The target is the nucleotide exchange factor GrpE from Mycoplasmopsis, possibly a single domain of it.

Target sequence: MTKKAQETIDKEKELLFEKLQKEKETIKQFALQNFLEDFMTLFNNLTMAVNAGSNSTSQEVKNYNLGFNIVLQQFENVFNNHNVELIKPDLESEFNPDVQEVIDFIEDNTNNIIKKVVSYGIKLNGRLITPAKVILTKKFSN

Starting minibinder sequence: SAQDEAGRLIRRVLREFRSGELTRETAREAIEEAEEISSRTDDPLVKLAALALIPFNELFLFSQ

The predicted pose of the binder on its target:
């Protein structure tokens, strides 16, 4: 029996298995990140459509607006299960470049204060996936 | 996988919406596809995708 050869084979199989498990986890995290980016784009567009429909004369649109809170609760359950954090900046707070991206400025008496939240962001396991997008105040220096 | 299918459906719907190519027919198709994909799994991310896909396309249909 080639006991040393078998021990070498067994050791290399263990190393390969560990490498494959590590690569499998990396691929899963990358796929989850891509999915969450696409999902957040859709979620933000849905949120905008629901908000635009708040003044609708259509009862069907109003009914969807009323039910949207139930959908939000289900999103929170998924967020909790996957260590996902929703980034919802507060209006009139200071810009935080760690989790926010400025897309435009509005002239005002202050600088870098959040005037409008265009879209929400998301973090996965503490890693920023999509920043929240905001419009900031700026004193235009003439 | 069901997650991959849901992700592709999200991307398709978004592309059609941004390009102005979302129609009554493609919106109905997207709802049916989302329901079918979601019915095949208990994956919470797929369930979440359907919960966004279905009302997004239904709001489009209501606006037409």
């Amino acid at each position: 029996m080639t006991k040393k050869a078998q021990e070498t084979i067994d050791k290399e199989k263990e190393l390969l298995f560990e490498k494959l498990q590590k690569e499998k986890e990396t691929i899963k995290q990358f796929a989850l990140q891509n999915f969450l980016e696409d999902f957040m784009t859709l979620f933000n567009n849905l949120t905008m459509a629901v908000n635009a429909g708040s003044n609708s004369t259509s009862q069907e649109v109003k009914n969807y607006n009323l039910g949207f809170n139930i959908v939000l609760q289900q999103f929170e359950n998924v967020f909790n299960n996957h260590n996902v954090e929703l980034i919802k900046p507060d209006l009139e707070s200071e810009f935080n470049p760690d989790v926010q991206e400025v897309i435009d400025f509005i002239e005002d008496n202050t600088n870098n204060i959040i005037k409008k939240v265009v879209s929400y962001g998301i973090k996965l396991n503490g890693r920023l996936i999509t920043p929240a997008k905001v419009i900031l105040t700026k004193k235009f220096s003439n | 996988s069901a997650q991959d299918e849901a992700g592709r459906l999200i991307r398709r719907v978004l592309r059609e919406f941004r390009s102005g190519e979302l129609t009554r027919e493609t919106a109905r198709e997207a709802i049916e596809e989302a329901e079918e994909i979601s019915s095949r799994t208990d994956d919470p991310l797929v369930k979440l995708a359907a919960l966004a896909l279905i009302p997004f396309n239904e709001l489009f249909l209501f606006s037409q």

All structures and effects on binding described here were predicted by computer, not measured.

## Trial 1: Position 14

The first mutation changed the binder's leucine 14 to phenylalanine. In helix 1, Leu14 had rested against the target's Thr41 and Leu42. With this mutation, the binder was predicted to hold the target far less tightly. No reliable bound arrangement emerged, perhaps because the ring was too bulky, and the starting design remained the parent sequence, the base for further mutations.

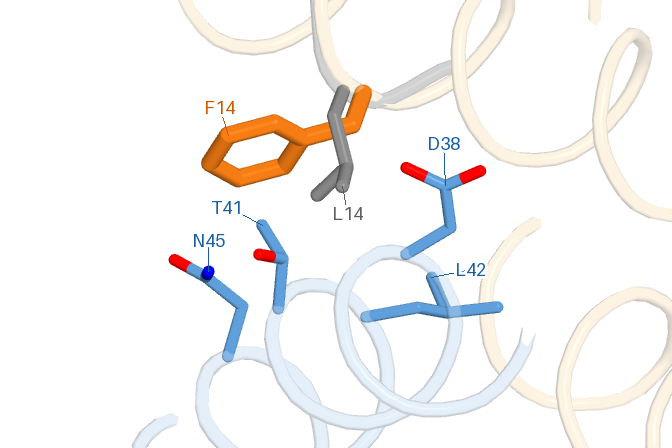
Leucine 14 to phenylalanine beside target Asp38, Thr41, Leu42 and Asn45, with the old side chain gray, the new one orange and target residues blue. Here and below, any dashes link polar atoms that lie close in one sampled model; the description keeps to bonds found in a majority of the models.

## Trial 2: Positions 55 and 62

Two mutations came together in helix 3: proline 55 to isoleucine and phenylalanine 62 to leucine. Pro55 had touched target Leu46 and Tyr64, and Phe62 target Glu60, Val61 and Tyr64. Relative to the parent sequence, predicted binding improved, and both were carried forward.

Ile55 kept target Leu46, while Leu62 kept the ring's partners. Elsewhere, binder Ala6, Leu45 and Ala49 gained contacts, though Ala52 left target Leu42. Replacing a mid-helix proline may have let the helix sit better, but this trial could not separate the mutations.

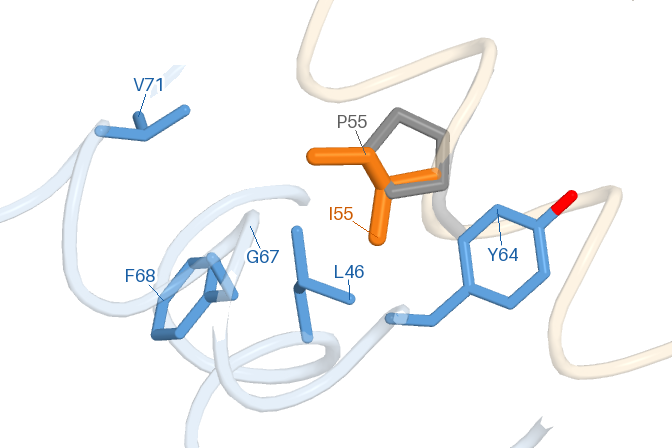
Proline 55 to isoleucine, with target Leu46, Tyr64, Phe68 and Val71.

## Trial 3: Positions 14 and 49

Leucine 14 to phenylalanine returned alongside alanine 49 to isoleucine. Leu14 had met target Thr41 and Leu42, while Ala49, in helix 3, faced target Phe35 and Phe39. This variant was modelled as a far worse binder than the parent sequence and could not be placed with confidence. Phe14 had already done similar harm alone, leaving the effect of Ile49 unknown.

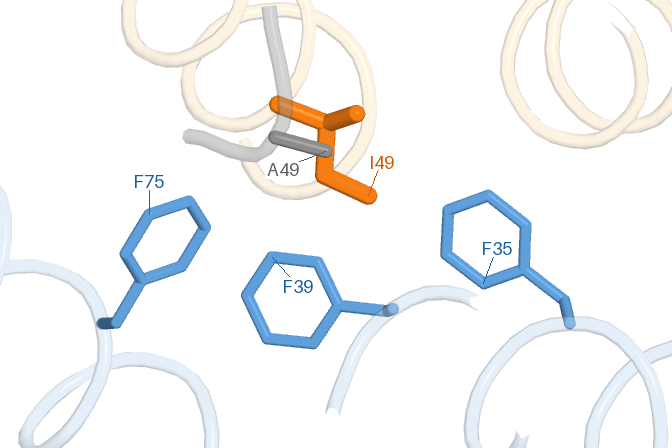
Alanine 49 to isoleucine, with target Phe35, Phe39 and Phe75.

## Trial 4: Position 45

Near the start of helix 3 came leucine 45 to tryptophan. The leucine had nestled among target Phe35, Leu36, Phe39, Val78, Phe79 and His82. Compared with the parent sequence, the variant showed a loss of predicted affinity. Trp45 reached target Leu32 and Val84 but gave up Phe39, and binder Ala6 left target Phe35. The large ring may have nudged the surfaces apart.

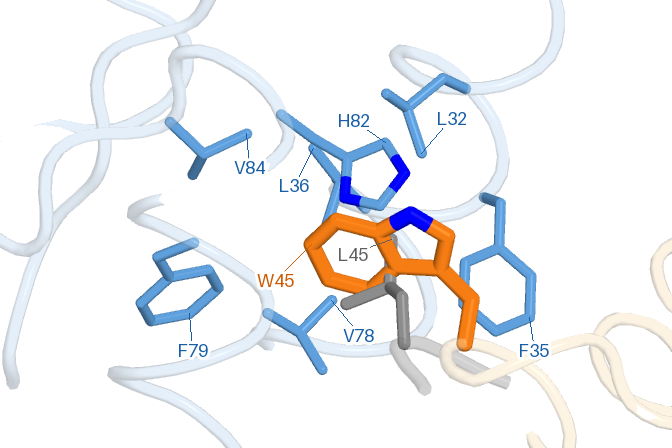
Leucine 45 to tryptophan, with target Leu32, Phe35, Phe79, His82 and Val84.

## Trial 5: Positions 48 and 56

This trial paired leucine 48 to glutamate with phenylalanine 56 to tyrosine, both in helix 3. Leu48 had sat among target Phe39, Val71, Phe75 and Val78, and Phe56 against target Leu42, Asn45 and Leu46. Predicted binding moved steeply downward, with no convincing complex. Burying a charge among oily side chains was a likely cause, although the tyrosine could have contributed.

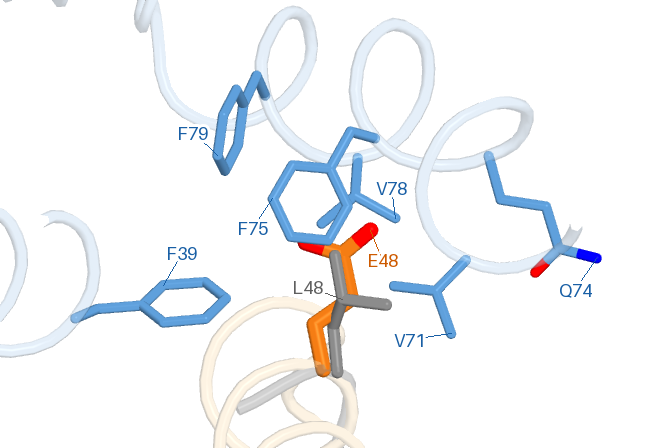
Leucine 48 to glutamate, overlaid on the earlier design's pose, with target Phe39, Val71, Phe75 and Val78.

## Trial 6: Position 53

Next was leucine 53 to valine, at a helix 3 site touching target Leu42. The prediction was that this greatly reduced binding. Val53 only grazed that leucine. Valine is shorter and less comfortable in a helix, and either property could have mattered.

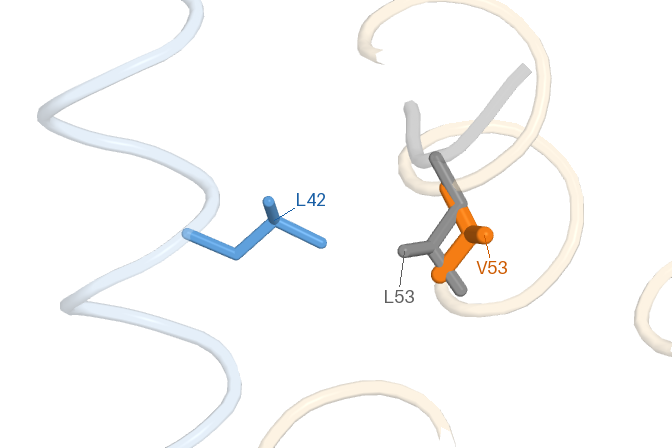
Leucine 53 to valine beside target Leu42.

## Trial 7: Position 56

Changing phenylalanine 56 to leucine replaced a ring that had spanned target Leu42, Asn45 and Leu46. With this mutation, the binder was expected to bind less tightly. Leu56 retained only target Leu46, and although binder Ala52 regained target Leu42, that apparently did not replace the ring's broad coverage.

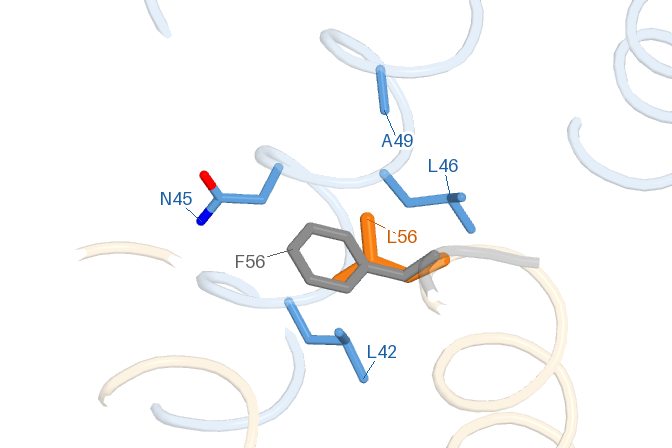
Phenylalanine 56 to leucine, with target Leu42, Asn45, Leu46 and Ala49.

## Trial 8: Position 3

At the start of helix 1, glutamine 3 to asparagine altered a residue lying against target Phe35. Relative to the parent sequence, computed binding deteriorated sharply. Asparagine carries the same amide on a shorter chain, so reach may matter, but there was no dependable bound structure to explain so large an effect.

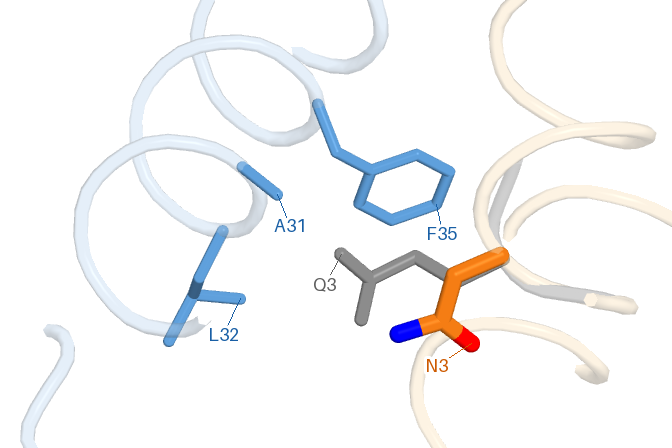
Glutamine 3 to asparagine, overlaid on the earlier design's pose, with target Ala31, Leu32 and Phe35.

## Trial 9: Position 44

This trial changed proline 44 to glutamate at the head of helix 3, where the proline had touched target Val78. The variant was predicted to be a better binder and became the parent sequence.

Glu44 lay against target His82 and hydrogen-bonded to it. Binder Ile55 picked up target Tyr64, while binder Leu45 let go of target Phe35 and Leu36. A polar partner for the histidine, at the rim of the hydrophobic surface, plausibly explained the gain.

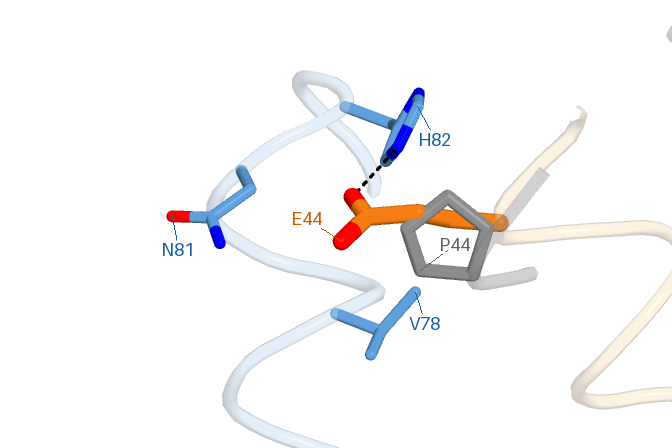
Proline 44 to glutamate, with target Val78, Asn81 and His82.

## Trial 10: Positions 6 and 11

Helix 1 received alanine 6 to glutamate and arginine 11 to tryptophan. Ala6 had touched target Phe35, and Arg11 had formed a salt bridge with target Asp38. Compared with the parent sequence, this binder showed a large loss of modelled affinity, and its placement became uncertain. A charge beside the target's phenylalanine, a bulky ring beside its aspartate, or both could have been responsible.

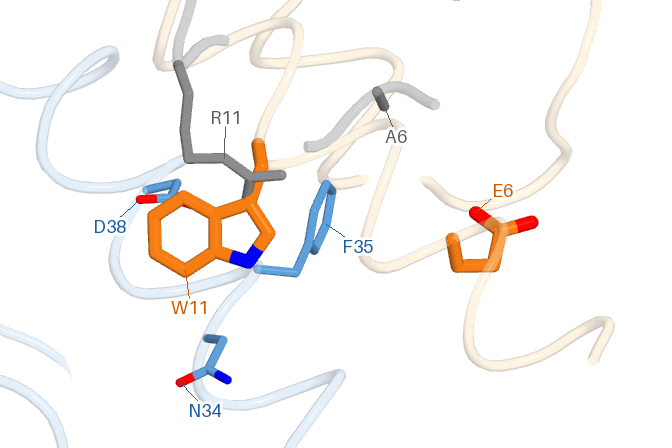
Arginine 11 to tryptophan and alanine 6 to glutamate, overlaid on the earlier design's pose, with target Asn34, Phe35 and Asp38.

## Trial 11: Positions 48 and 52

Leucine 48 to isoleucine came with alanine 52 to isoleucine, a helical turn away. Leu48 had contacted target Phe39, Phe75, Val78 and Phe79, and Ala52 target Phe39, Leu42 and Phe75. Predicted binding went down.

Ile48 lost target Phe79, and Ile52 traded target Phe75 for Phe43 and Leu46. The hydrogen bond to target His82 also vanished, suggesting that the pair shifted the helix.

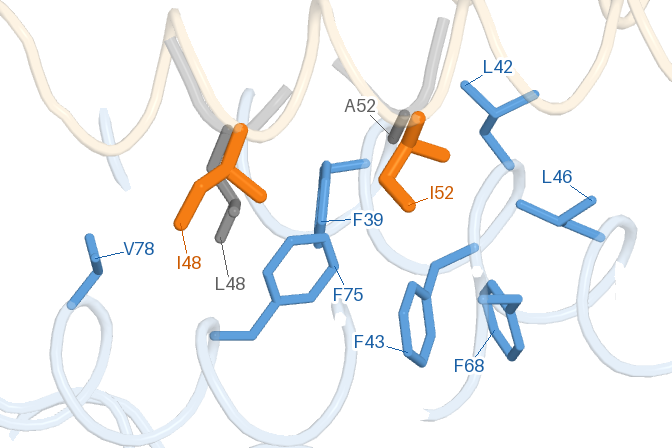
Alanine 52 to isoleucine and leucine 48 to isoleucine, with target Phe39, Leu42, Phe43, Leu46 and Phe75.

## Trial 12: Positions 44 and 51

The mutations were glutamate 44 to leucine and leucine 51 to alanine, both in helix 3. Glu44 had bonded to target His82, and Leu51 had leaned on target Phe75. The pair was predicted to reduce binding severely. Leu44 met target Val78 instead, while Ala51 made no lasting contact. Losing the hydrogen bond, the hydrophobic cover or both probably lay behind the drop.

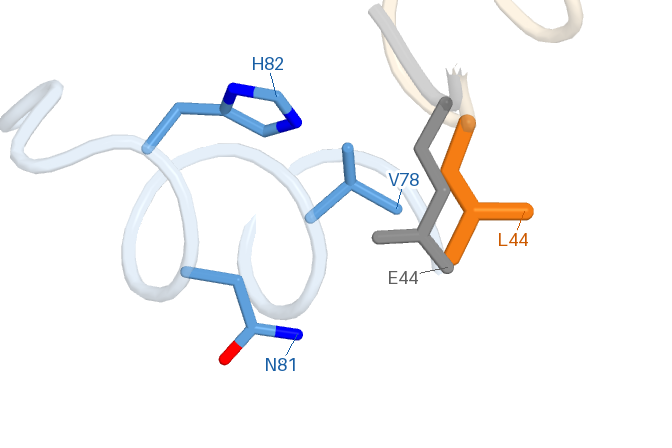
Glutamate 44 to leucine, with target Val78, Asn81 and His82.

## Trial 13: Positions 52 and 62

Alanine 52 to arginine was combined with leucine 62 to serine. Ala52 had been tucked against target Phe39, Leu42 and Phe75, and Leu62 against target Glu60 and Tyr64. With these mutations, the binder was predicted to bind far less tightly, and no trustworthy complex formed. Arginine likely suited the oily pocket poorly, and serine offered little packing surface, but neither was tested alone.

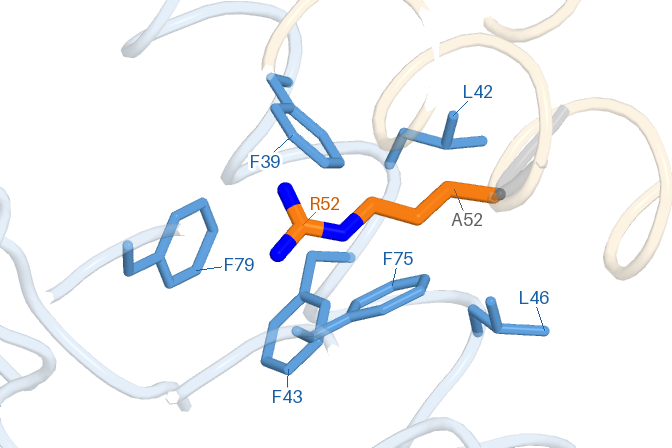
Alanine 52 to arginine, overlaid on the earlier design's pose, with target Phe39, Leu42, Phe43 and Phe75.

## Trial 14: Positions 11 and 44

This trial joined arginine 11 to glutamate with glutamate 44 to glutamine. The old residues had made the salt bridge to target Asp38 and the hydrogen bond to target His82, respectively. Against the parent sequence, predicted binding deteriorated greatly.

Glu11 had no stable partner, and Gln44 merely brushed target Val78 and His82. Repulsion from target Asp38 and a weaker pairing with the histidine were both plausible causes.

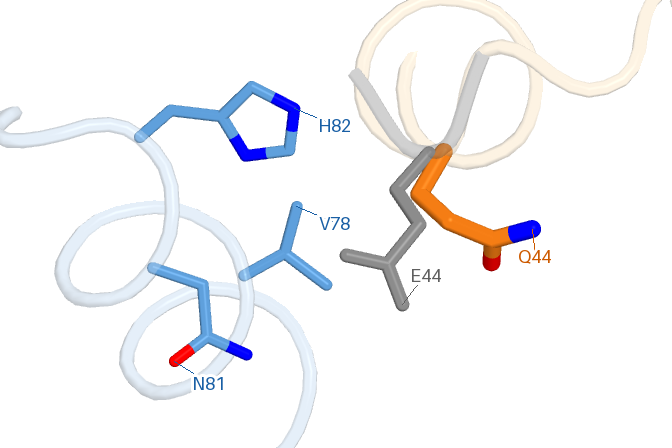
Glutamate 44 to glutamine, with target Val78, Asn81 and His82.

## Trial 15: Position 62

Leucine 62 to phenylalanine brought back the starting residue near the end of helix 3, where Leu62 had touched target Glu60 and Tyr64. The variant was computed to be a better binder and became the parent sequence.

Phe62 added target Val61, while binder Val46 and Leu59 gained target Phe35 and Phe68, respectively. Some other contacts with target Tyr64 and Asn45 lapsed, but the broader ring seemingly fitted better. That hinted that Ile55 had driven the gain in trial 2.

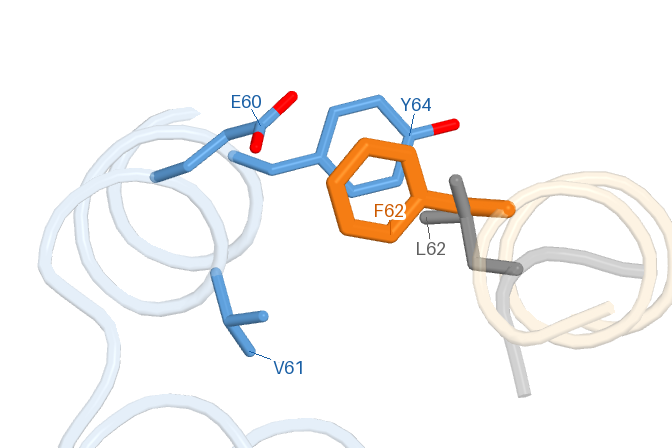
Leucine 62 to phenylalanine, with target Glu60, Val61 and Tyr64.

## Trial 16: Position 51

Leucine 51 to isoleucine reshaped a side chain resting on target Phe75. Compared with the parent sequence, the variant showed essentially no change in predicted affinity, and it was not kept. Ile51 touched the same ring, so either hydrophobic shape seemed adequate.

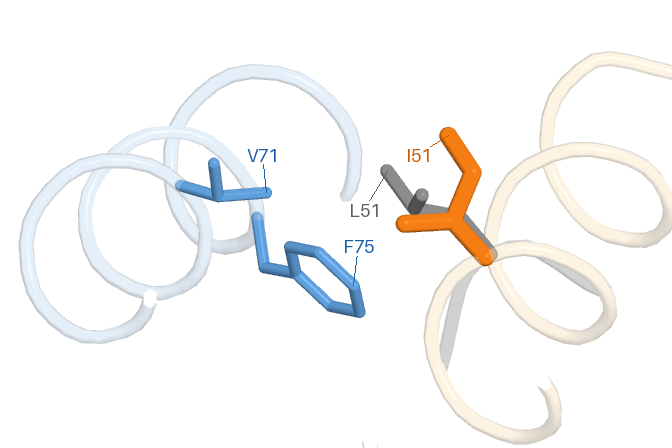
Leucine 51 to isoleucine, with target Val71 and Phe75.

## Trial 17: Positions 45 and 62

Leucine 45 to proline accompanied phenylalanine 62 to isoleucine. Leu45 had met target Phe79 and His82, and Phe62 target Glu60, Val61 and Tyr64. Modelled binding moved downward. Both new residues kept those partners, but binder Glu44 lost its bond to target His82. Proline may have rearranged the start of the helix, though losing the ring at 62 could also have mattered.

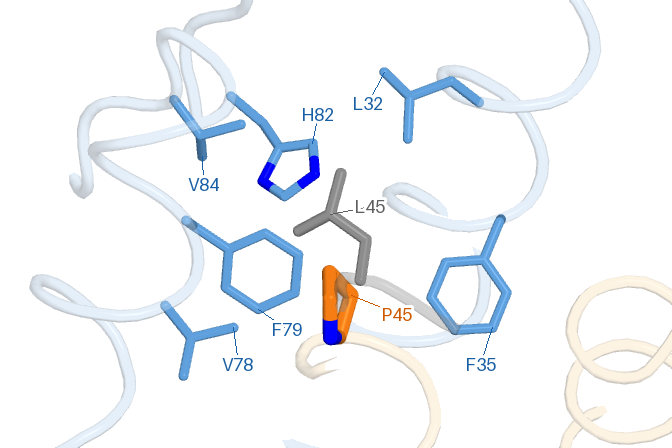
Leucine 45 to proline, with target Phe35, Val78, Phe79 and His82.

## Trial 18: Position 55

Isoleucine 55 to threonine changed a residue set against target Leu46, Phe68 and Val71. The prediction was a large reduction in binding. Thr55 exchanged target Val71 for Tyr64, and binder Leu45, Val46 and Leu59 lost contacts with target phenylalanines. A smaller, polar side chain probably matched this oily patch poorly.

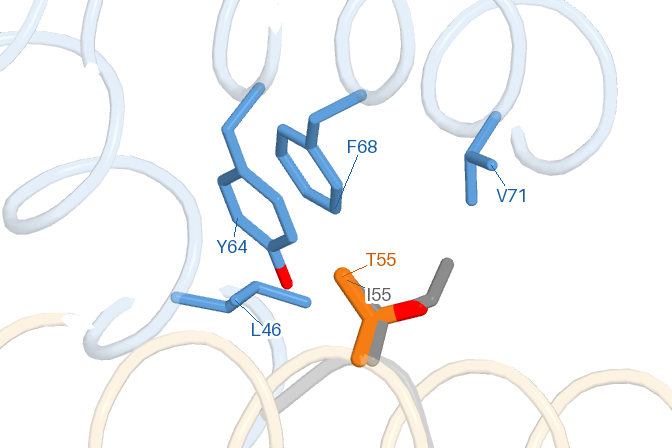
Isoleucine 55 to threonine, with target Leu46, Tyr64, Phe68 and Val71.

## Trial 19: Position 11

Arginine 11 to threonine replaced the salt-bridge partner of target Asp38. With this mutation, the binder was predicted to bind about as tightly, and the parent sequence stayed unchanged. Thr11 scarcely reached the aspartate, so the salt bridge looked dispensable, and its loss alone probably did not explain trials 10 and 14.

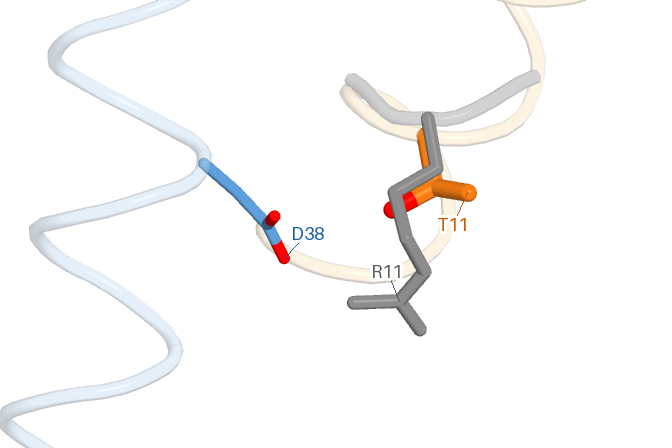
Arginine 11 to threonine beside target Asp38.

## What this target wants

The best design came from trial 15 and was predicted to bind far better than the start, with a confidently modelled interface. Its net mutations were proline 44 to glutamate and proline 55 to isoleucine.

Final sequence: SAQDEAGRLIRRVLREFRSGELTRETAREAIEEAEEISSRTDDELVKLAALALIIFNELFLFSQ

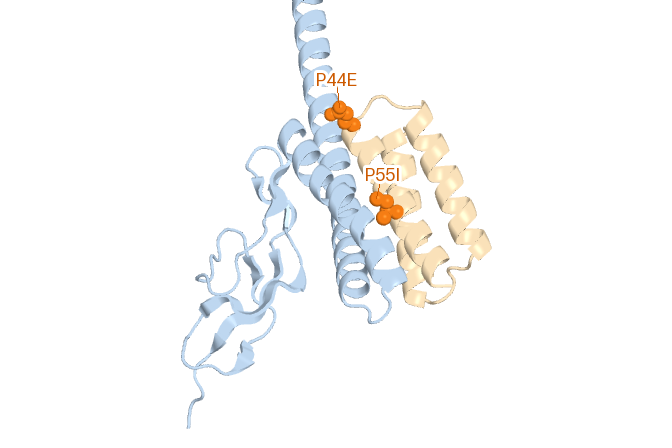
The final complex, with the target pale blue, the binder pale orange and the changed side chains, Glu44 and Ile55, as orange spheres.

The predictions favored a closely fitted hydrophobic face on binder helix 3. That meant leucine at 48 among the target's phenylalanines, leucine or isoleucine at 51, leucine at 53 to reach target Leu42, and isoleucine at 55. Phenylalanine was preferred over leucine at 56 and 62, and leucine over tryptophan at 45. At the rim, glutamate at 44 suited target His82.

On binder helix 1, the predictions favored keeping Gln3 and Leu14, while position 11 accepted arginine or threonine. Alanine remained the safest choice at 6, 49 and 52, although replacements there were tested only in pairs. The changes to avoid appeared to be charged or polar groups facing the hydrophobic surface, large rings at 14 and 45, and shorter side chains at 3, 53 and 56.